Client: A phenylalanine in a loop stands out in this largely helical site on SigS, a Staphylococcus RNA polymerase sigma factor.

The target is: MNYEDLYMKYEKYIHYLLKKYYIRYNYDEYFQMLMIRLWELQHQYDYRRSKNFHAYLRTKLHFYLLDLFRKQQMITILSEASLATQIAPKTSFLSLELYFIFNQLTSKQRQWLVYHLQGYTQKEICEKMCCALSTIKNYQRQTYDILKSNMSPRP

The starting minibinder is: GLTAKEFDKEFRSMFKFMFKLLDMAQKAAKQGNPELLLKYLRLYFKRSEELKELVEEYYEFVEEGDGEEFFEEEEELFEEFLEEEEEKKKKKQ

Here is the predicted structure of the unmutated complex.
């Protein structure tokens, strides 16, 4: 089977996977990532390890998609604080507007926000950031003030 | 233990719920409500941890069954998808 025939066959399968998991944010980016992964998997195929080529491809594509969700891409984006690009990674489910609002935070405010979103208590955050409780309370207040000023409702 | 079809149902339910939480978070942001925004995002990440656990259970299930049962069940679901897409095309013509 040549490479173009493989792509035509698996194009429908990739749409199937994305639709069954309700992917509607960054759909085209996910589609491209899975098509690239298909190319990689085809070059990695080893008959001695897996006897069924199509079972191998479908299983590995499915695992790859599940793995993308498992990695919690949004928290990684916030912790890396890539302000120079100001562009959300393609796997983010947040809108660009939310991404830019979060980029208004200082590095310390974002660090506090990431721990807060992970469910840590203020005491636990004090330990993780090596800061006094009063300092952590200031980061929280400053974060909420910045979010409020950048999120004003439209009439 | 769960079957391949039961894992599929659980995954779809969890993804649907998690995306609903993101929709609610984005709505809260448009309403200028950062407390509600962060509340929904915390719930999203809590459910994401539960999804990670389900994915790990699924990987163990596939390893124990060598993957053949999963492929057979996935093939049935994919064929159903293709048939539904063909019926949609016929109705639009």
């Amino acid at each position: 089977m040549n490479y173009e025939d493989l792509y035509m066959k698996y194009e429908k399968y990739i749409h199937y996977l994305l639709k069954k998991y309700y992917i509607r944010y960054n759909y085209d980016e996910y589609f491209q990532m899975l098509m690239i992964r298909l190319w990689e998997l085809q070059h990695q195929y080893d008959y001695r390890r897996s006897k069924n080529f199509h079972a191998y491809l479908r299983t590995k594509l499915h695992f790859y998609l599940l793995d993308l969700f498992r990695k919690q891409q949004m928290i990684t984006i916030l912790s890396e604080a890539s302000l120079a690009t100001q562009i959300a990674p393609k796997t983010s489910f947040l809108s660009l507007e939310l991404y830019f609002i979060f980029n208004q935070l200082t590095s310390k405010q974002r660090q506090w926000l990431v721990y807060h979103l992970q469910g840590y208590t203020q005491k636990e955050i004090c330990e993780k950031m090596c800061c006094a409780l009063s300092t952590i309370k200031n980061y929280q207040r400053q974060t909420y003030d910045i979010l409020k000023s950048n999120m004003s409702p439209r009439p | 233990g769960l079957t391949a079809k039961e894992f599929d149902k659980e995954f779809r339910s969890m993804f649907k719920f998690m995306f609903k939480l993101l929709d609610m978070a984005q709505k809260a942001a448009k309403q200028g409500n950062p407390e509600l925004l962060l509340k929904y995002l915390r719930l999203y990440f809590k459910r994401s941890e539960e999804l990670k656990e389900l994915v790990e259970e699924y990987y163990e299930f596939v390893e124990e069954g060598d993957g053949e049962e999963f492929f057979e069940e996935e093939e049935e679901l994919f064929e159903e998808f293709l048939e539904e897409e063909e019926e949609k095309k016929k109705k639009k013509q």

Consultant: That is target F93, which meets the first of the binder's three helices. The structures and binding outcomes here are all computed, with nothing measured in an assay.

Client: What do the binder edits K16R, L22I and Q26E do?

Consultant: Predicted binding is essentially unchanged, so the start remains the working design. E26 gains hydrogen bonding to target S95, while R16 and I22 only graze target Y22 and F93, where their predecessors pack. Gain and loss may cancel.

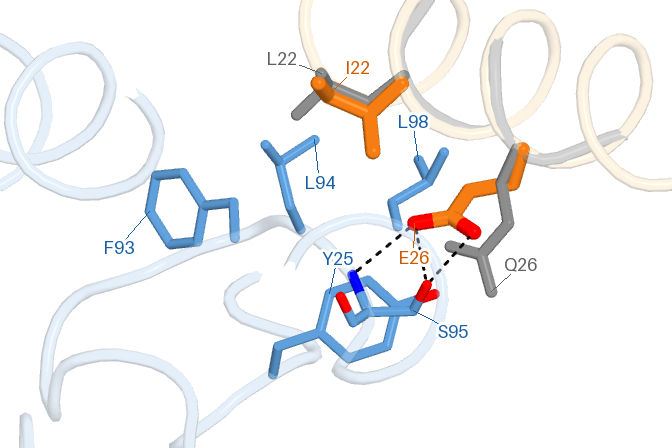
Q26E and L22I near target F93, S95 and L98, with old side chains gray, new ones orange and target residues blue. The close-ups each come from a single predicted structure, whose polar contacts are dashed; some don't hold up in repeat predictions, and the text doesn't count them.

Client: And E35K, E74M and L82F?

Consultant: This candidate comes out level in the prediction and is set aside. Methionine gives up E74's hydrogen bonds to target Y13 and Y16 and its salt bridge to K20. K35 loosens against target Y144, and F82 still meets target K12. The contacts don't explain why these losses are tolerated.

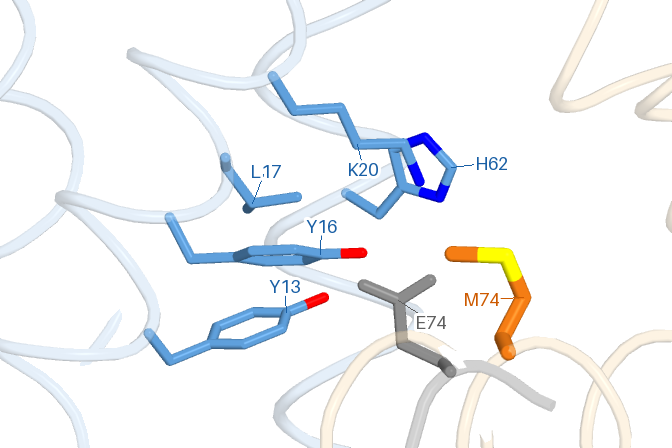
E74M beside target Y13, Y16 and K20.

Client: What about R42N, E49R and E56D?

Consultant: Predicted binding is weaker. N42 keeps the hydrogen bond to the target's H116 backbone but loses arginine's packing against H116 and L117. R49's new bonds to the target backbone apparently don't compensate, and D56 loses a faint contact with target R70.

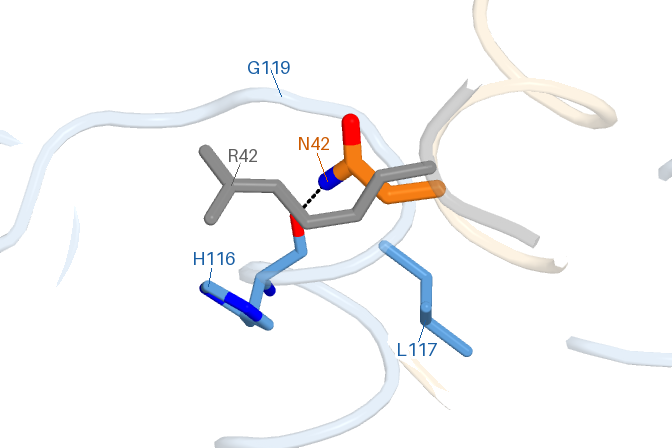
R42N beside target H116 and L117.

Client: How do A28R, E56D and V62L fare?

Consultant: They come out behind in the prediction, for no clear reason. D56 forms a salt bridge with target R70, L62 rests on target F63 as valine does, and position 28 stays off the interface. Binder F15 does lose contact with target L66.

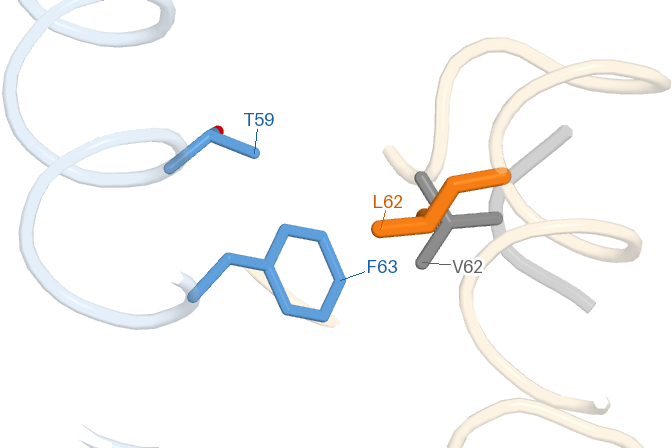
V62L near target T59 and F63.

Client: And P34I alone?

Consultant: It is predicted to destabilize the complex. Isoleucine keeps proline's target partners, Y144, L147, K148 and M151, but binder L38 loses target L113 and binder R42 loses target H116. Proline's rigid ring may help position this end of the second helix.

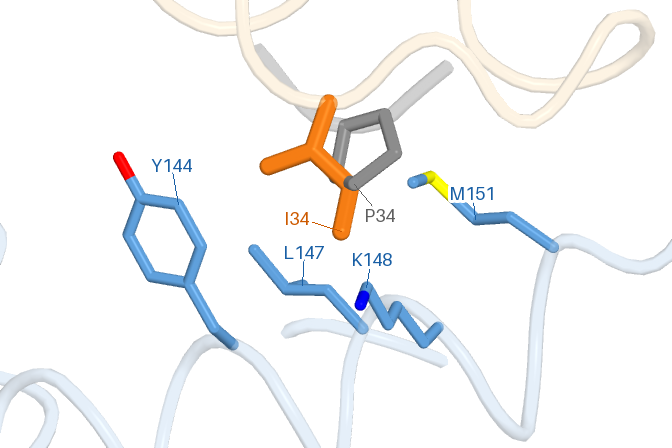
P34I among target Y144, L147, K148 and M151.

Client: What happens with D8E, L38F and L77Y?

Consultant: Predicted binding is far weaker, with no reliable placement of the binder. In the working design, L38 nestles among target L113, L117, Y144 and L147, where a phenyl ring may be too bulky. Disturbing D8's salt bridge to target K20 or L77's packing against target Y16 could also contribute.

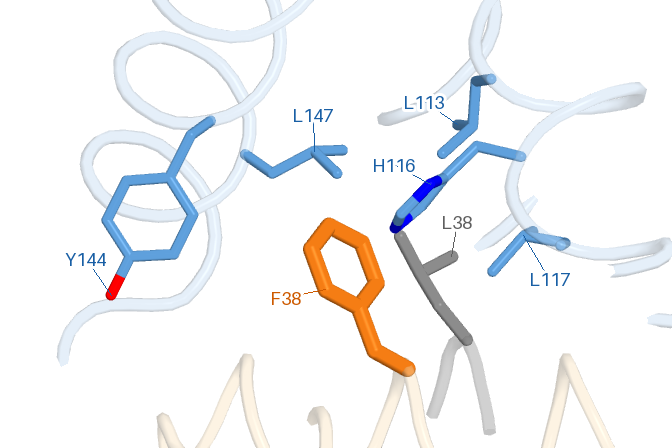
L38F among target L113, L117, Y144 and L147.

Client: What does Y59K do?

Consultant: It leaves predicted binding about the same and isn't kept. Lysine still lies against target F63, trading a hydrogen bond to its backbone for a salt bridge with target D67. Repulsion from nearby target R70 may offset that attraction.

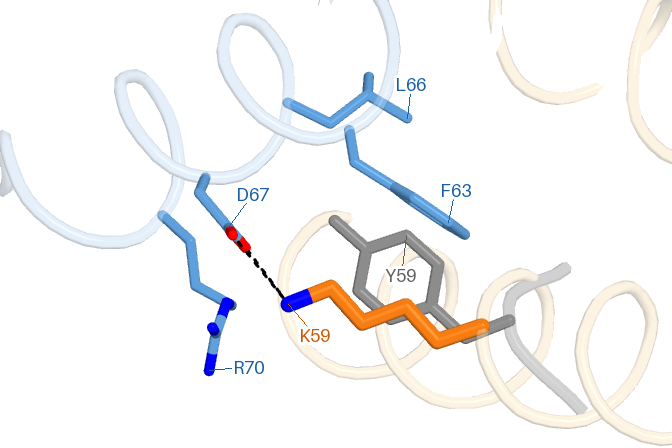
Y59K near target F63, D67 and R70.

Client: And L41N?

Consultant: That candidate falls far behind in the prediction, and its bound arrangement is uncertain. Leucine contacts target F102 in a hydrophobic patch, where burying a polar amide is probably costly.

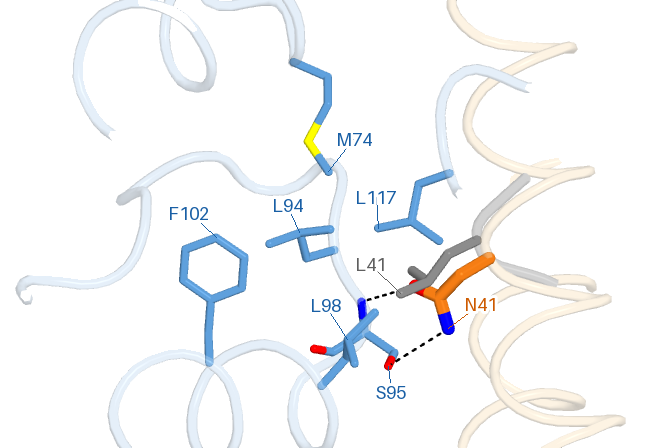
L41N near target L94, L98 and F102.

Client: What about F11L?

Consultant: Predicted binding is much stronger, and this becomes the working design. Leucine only brushes target Y21 and L66, where phenylalanine packs. Elsewhere, binder G32's backbone gains a hydrogen bond to target K148, and binder E74 bonds to target H62 while losing its K20 salt bridge. A smaller side chain may let the binder settle differently, though local contacts don't explain the gain.

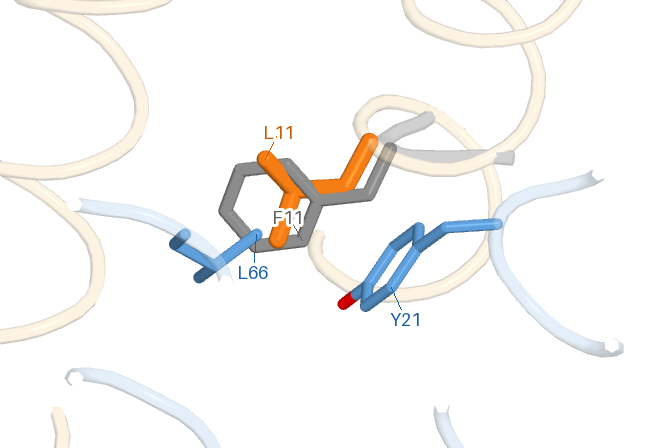
F11L beside target Y21 and L66.

Client: On that background, how do V55K, E74L and F78V fare?

Consultant: They are predicted to destabilize the complex greatly. K55 trades packing against target L66 for a salt bridge with D67. L74 cannot hydrogen-bond to target Y13, Y16 or H62, and V78 no longer reaches target K12. No single edit can be blamed.

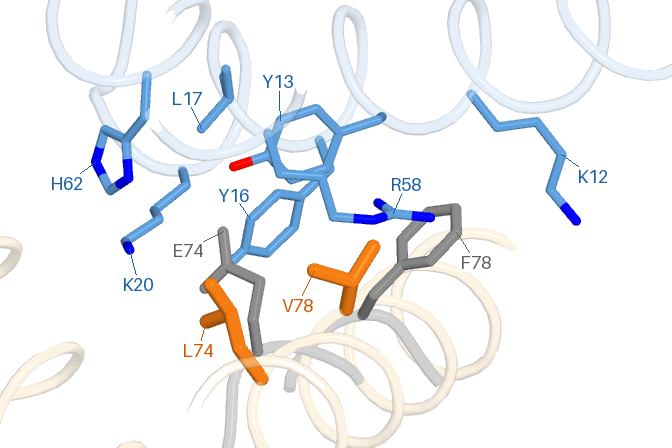
F78V and E74L near target K12, Y13, Y16 and H62.

Client: And F45I, Y58D and F81L?

Consultant: The prediction puts this candidate behind. D58 loses tyrosine's contacts with target F63 and L66, L81 keeps target Y16 but loses H15 and K19, and I45 exchanges target I77 and L78 for I75. Lost aromatic surface is a plausible cause.

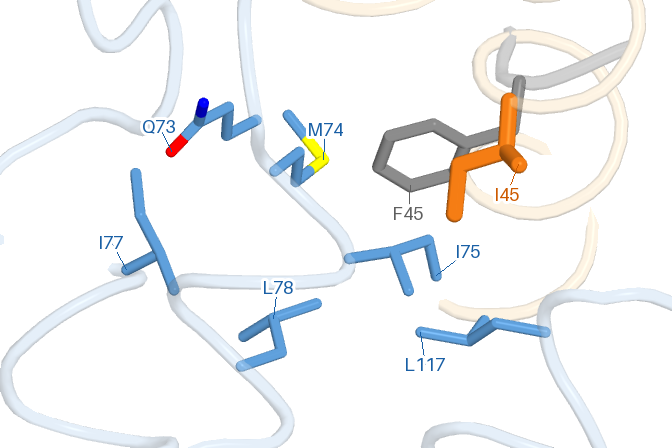
F45I near target M74, I75, I77 and L117.

Client: What of F15Y, K30G and F78L?

Consultant: Binding is predicted to weaken. Positions 15 and 30 keep their contacts, but L78 loses target K12, and binder E74 loses its hydrogen bond to target Y16. Those losses may matter, as may a hydroxyl in hydrophobic surroundings or a flexible glycine in a helix.

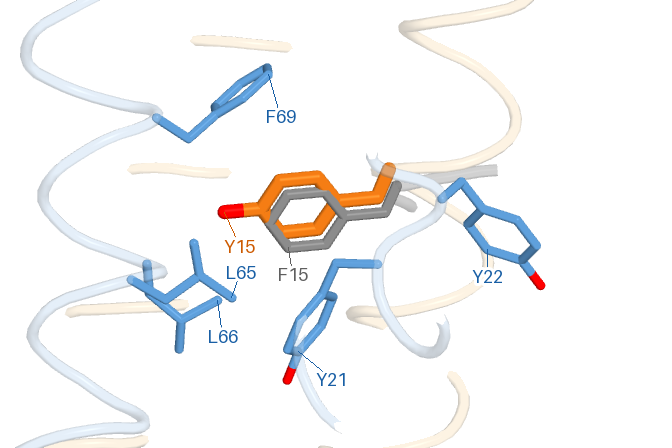
F15Y among target Y21, L66 and F69.

Client: How about L22A, F45V and S48L?

Consultant: Together they are predicted to stabilize the complex, and all join the working design. A22 touches target L94 as well as F93. V45 keeps target L117 and trades M74, I77 and L78 for I75, while L48 reaches target Q72, where serine has no lasting contact. Binder F15 and M18 also gain target F93, suggesting a closer fit around that loop.

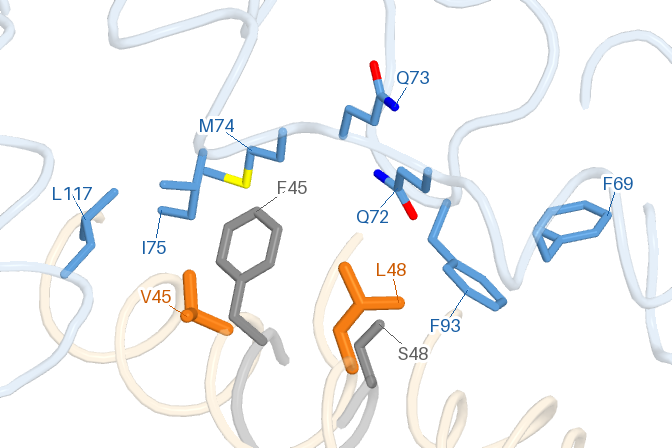
F45V and S48L near target Q72, I75, F93 and L117.

Client: What do K16M, F70Y and E74R do from there?

Consultant: Predicted binding is much weaker. R74 loses glutamate's hydrogen bonds and puts a positive charge beside target K20, probably turning attraction, present again in the working design, into repulsion. Y70 hydrogen-bonds to target H62 but loses packing there and against F63, while M16 retains target Y22.

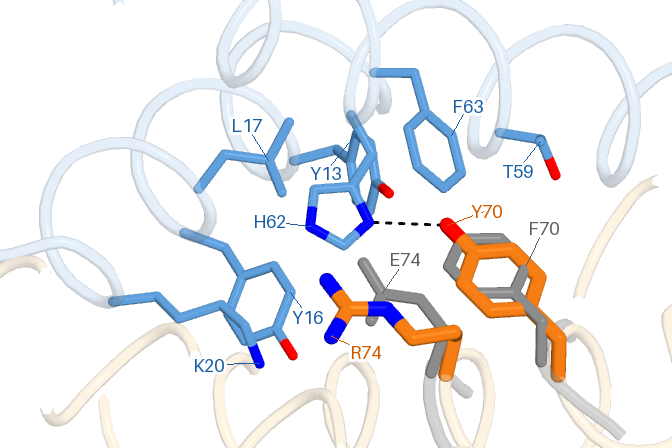
E74R and F70Y near target Y16, K20, H62 and F63.

Client: And Y44M, F71I and F78V?

Consultant: This candidate comes out far behind in the prediction. M44 loses tyrosine's hydrogen bond to target Q72, I71 loses target H54 and R58, and V78 loses target K12 and R58. The smaller side chains likely cover these surfaces less well than rings do.

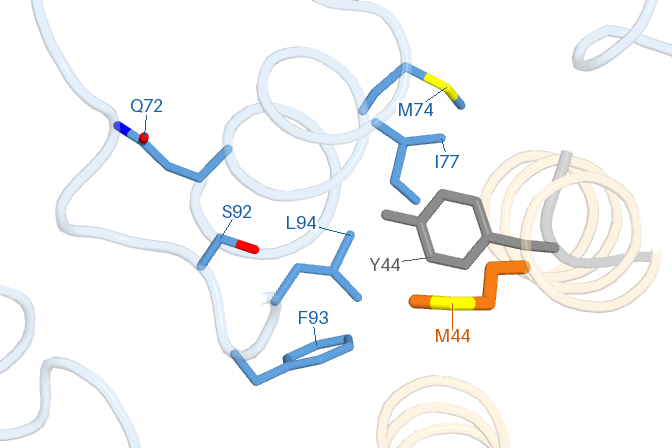
Y44M near target Q72, M74 and F93.

Client: What about D23E, E74N and E75K?

Consultant: They are predicted to destabilize the complex sharply. E23 gains a salt bridge to target R24, but N74 retains only the hydrogen bond to target Y13. Position 75 still skims target R58. Removing acidic side chains near this basic patch may be the cost.

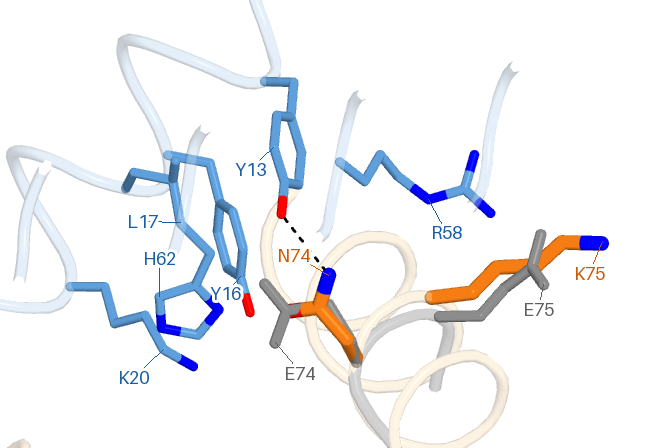
E74N and E75K near target Y13, K20 and R58.

Client: Which design is best overall?

Consultant: The one carrying F11L, L22A, F45V and S48L, with a confidently modelled interface and much stronger predicted binding than the start.

Its sequence is: GLTAKEFDKELRSMFKFMFKLADMAQKAAKQGNPELLLKYLRLYVKRLEELKELVEEYYEFVEEGDGEEFFEEEEELFEEFLEEEEEKKKKKQ

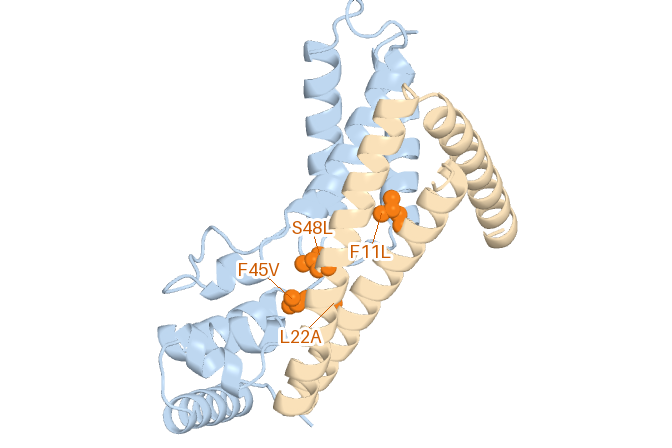
The final complex, with the target pale blue, the binder pale orange and side chains changed from the start as orange spheres.

Client: So what does this target want from a binder?

Consultant: The predictions favor fitted hydrophobic contact along all three helices. Single edits support proline at binder position 34, leucine at 41 against target F102, and leucine over phenylalanine at 11. Around target F93, they favor binder F15, M18, F19 and Y44 in contact, with A22, V45 and L48 supported only as a group.

Combined edits suggest keeping binder L38 and R42, and aromatic rings at 44, 58, 71, 78 and 81. Glutamate at binder 74 suits target Y13, Y16, K20 and H62, although one candidate with methionine there holds level. Avoid a polar side chain at 41 and, more tentatively, extra bulk at 38, smaller side chains at 78 and positive charge at 74 or 75.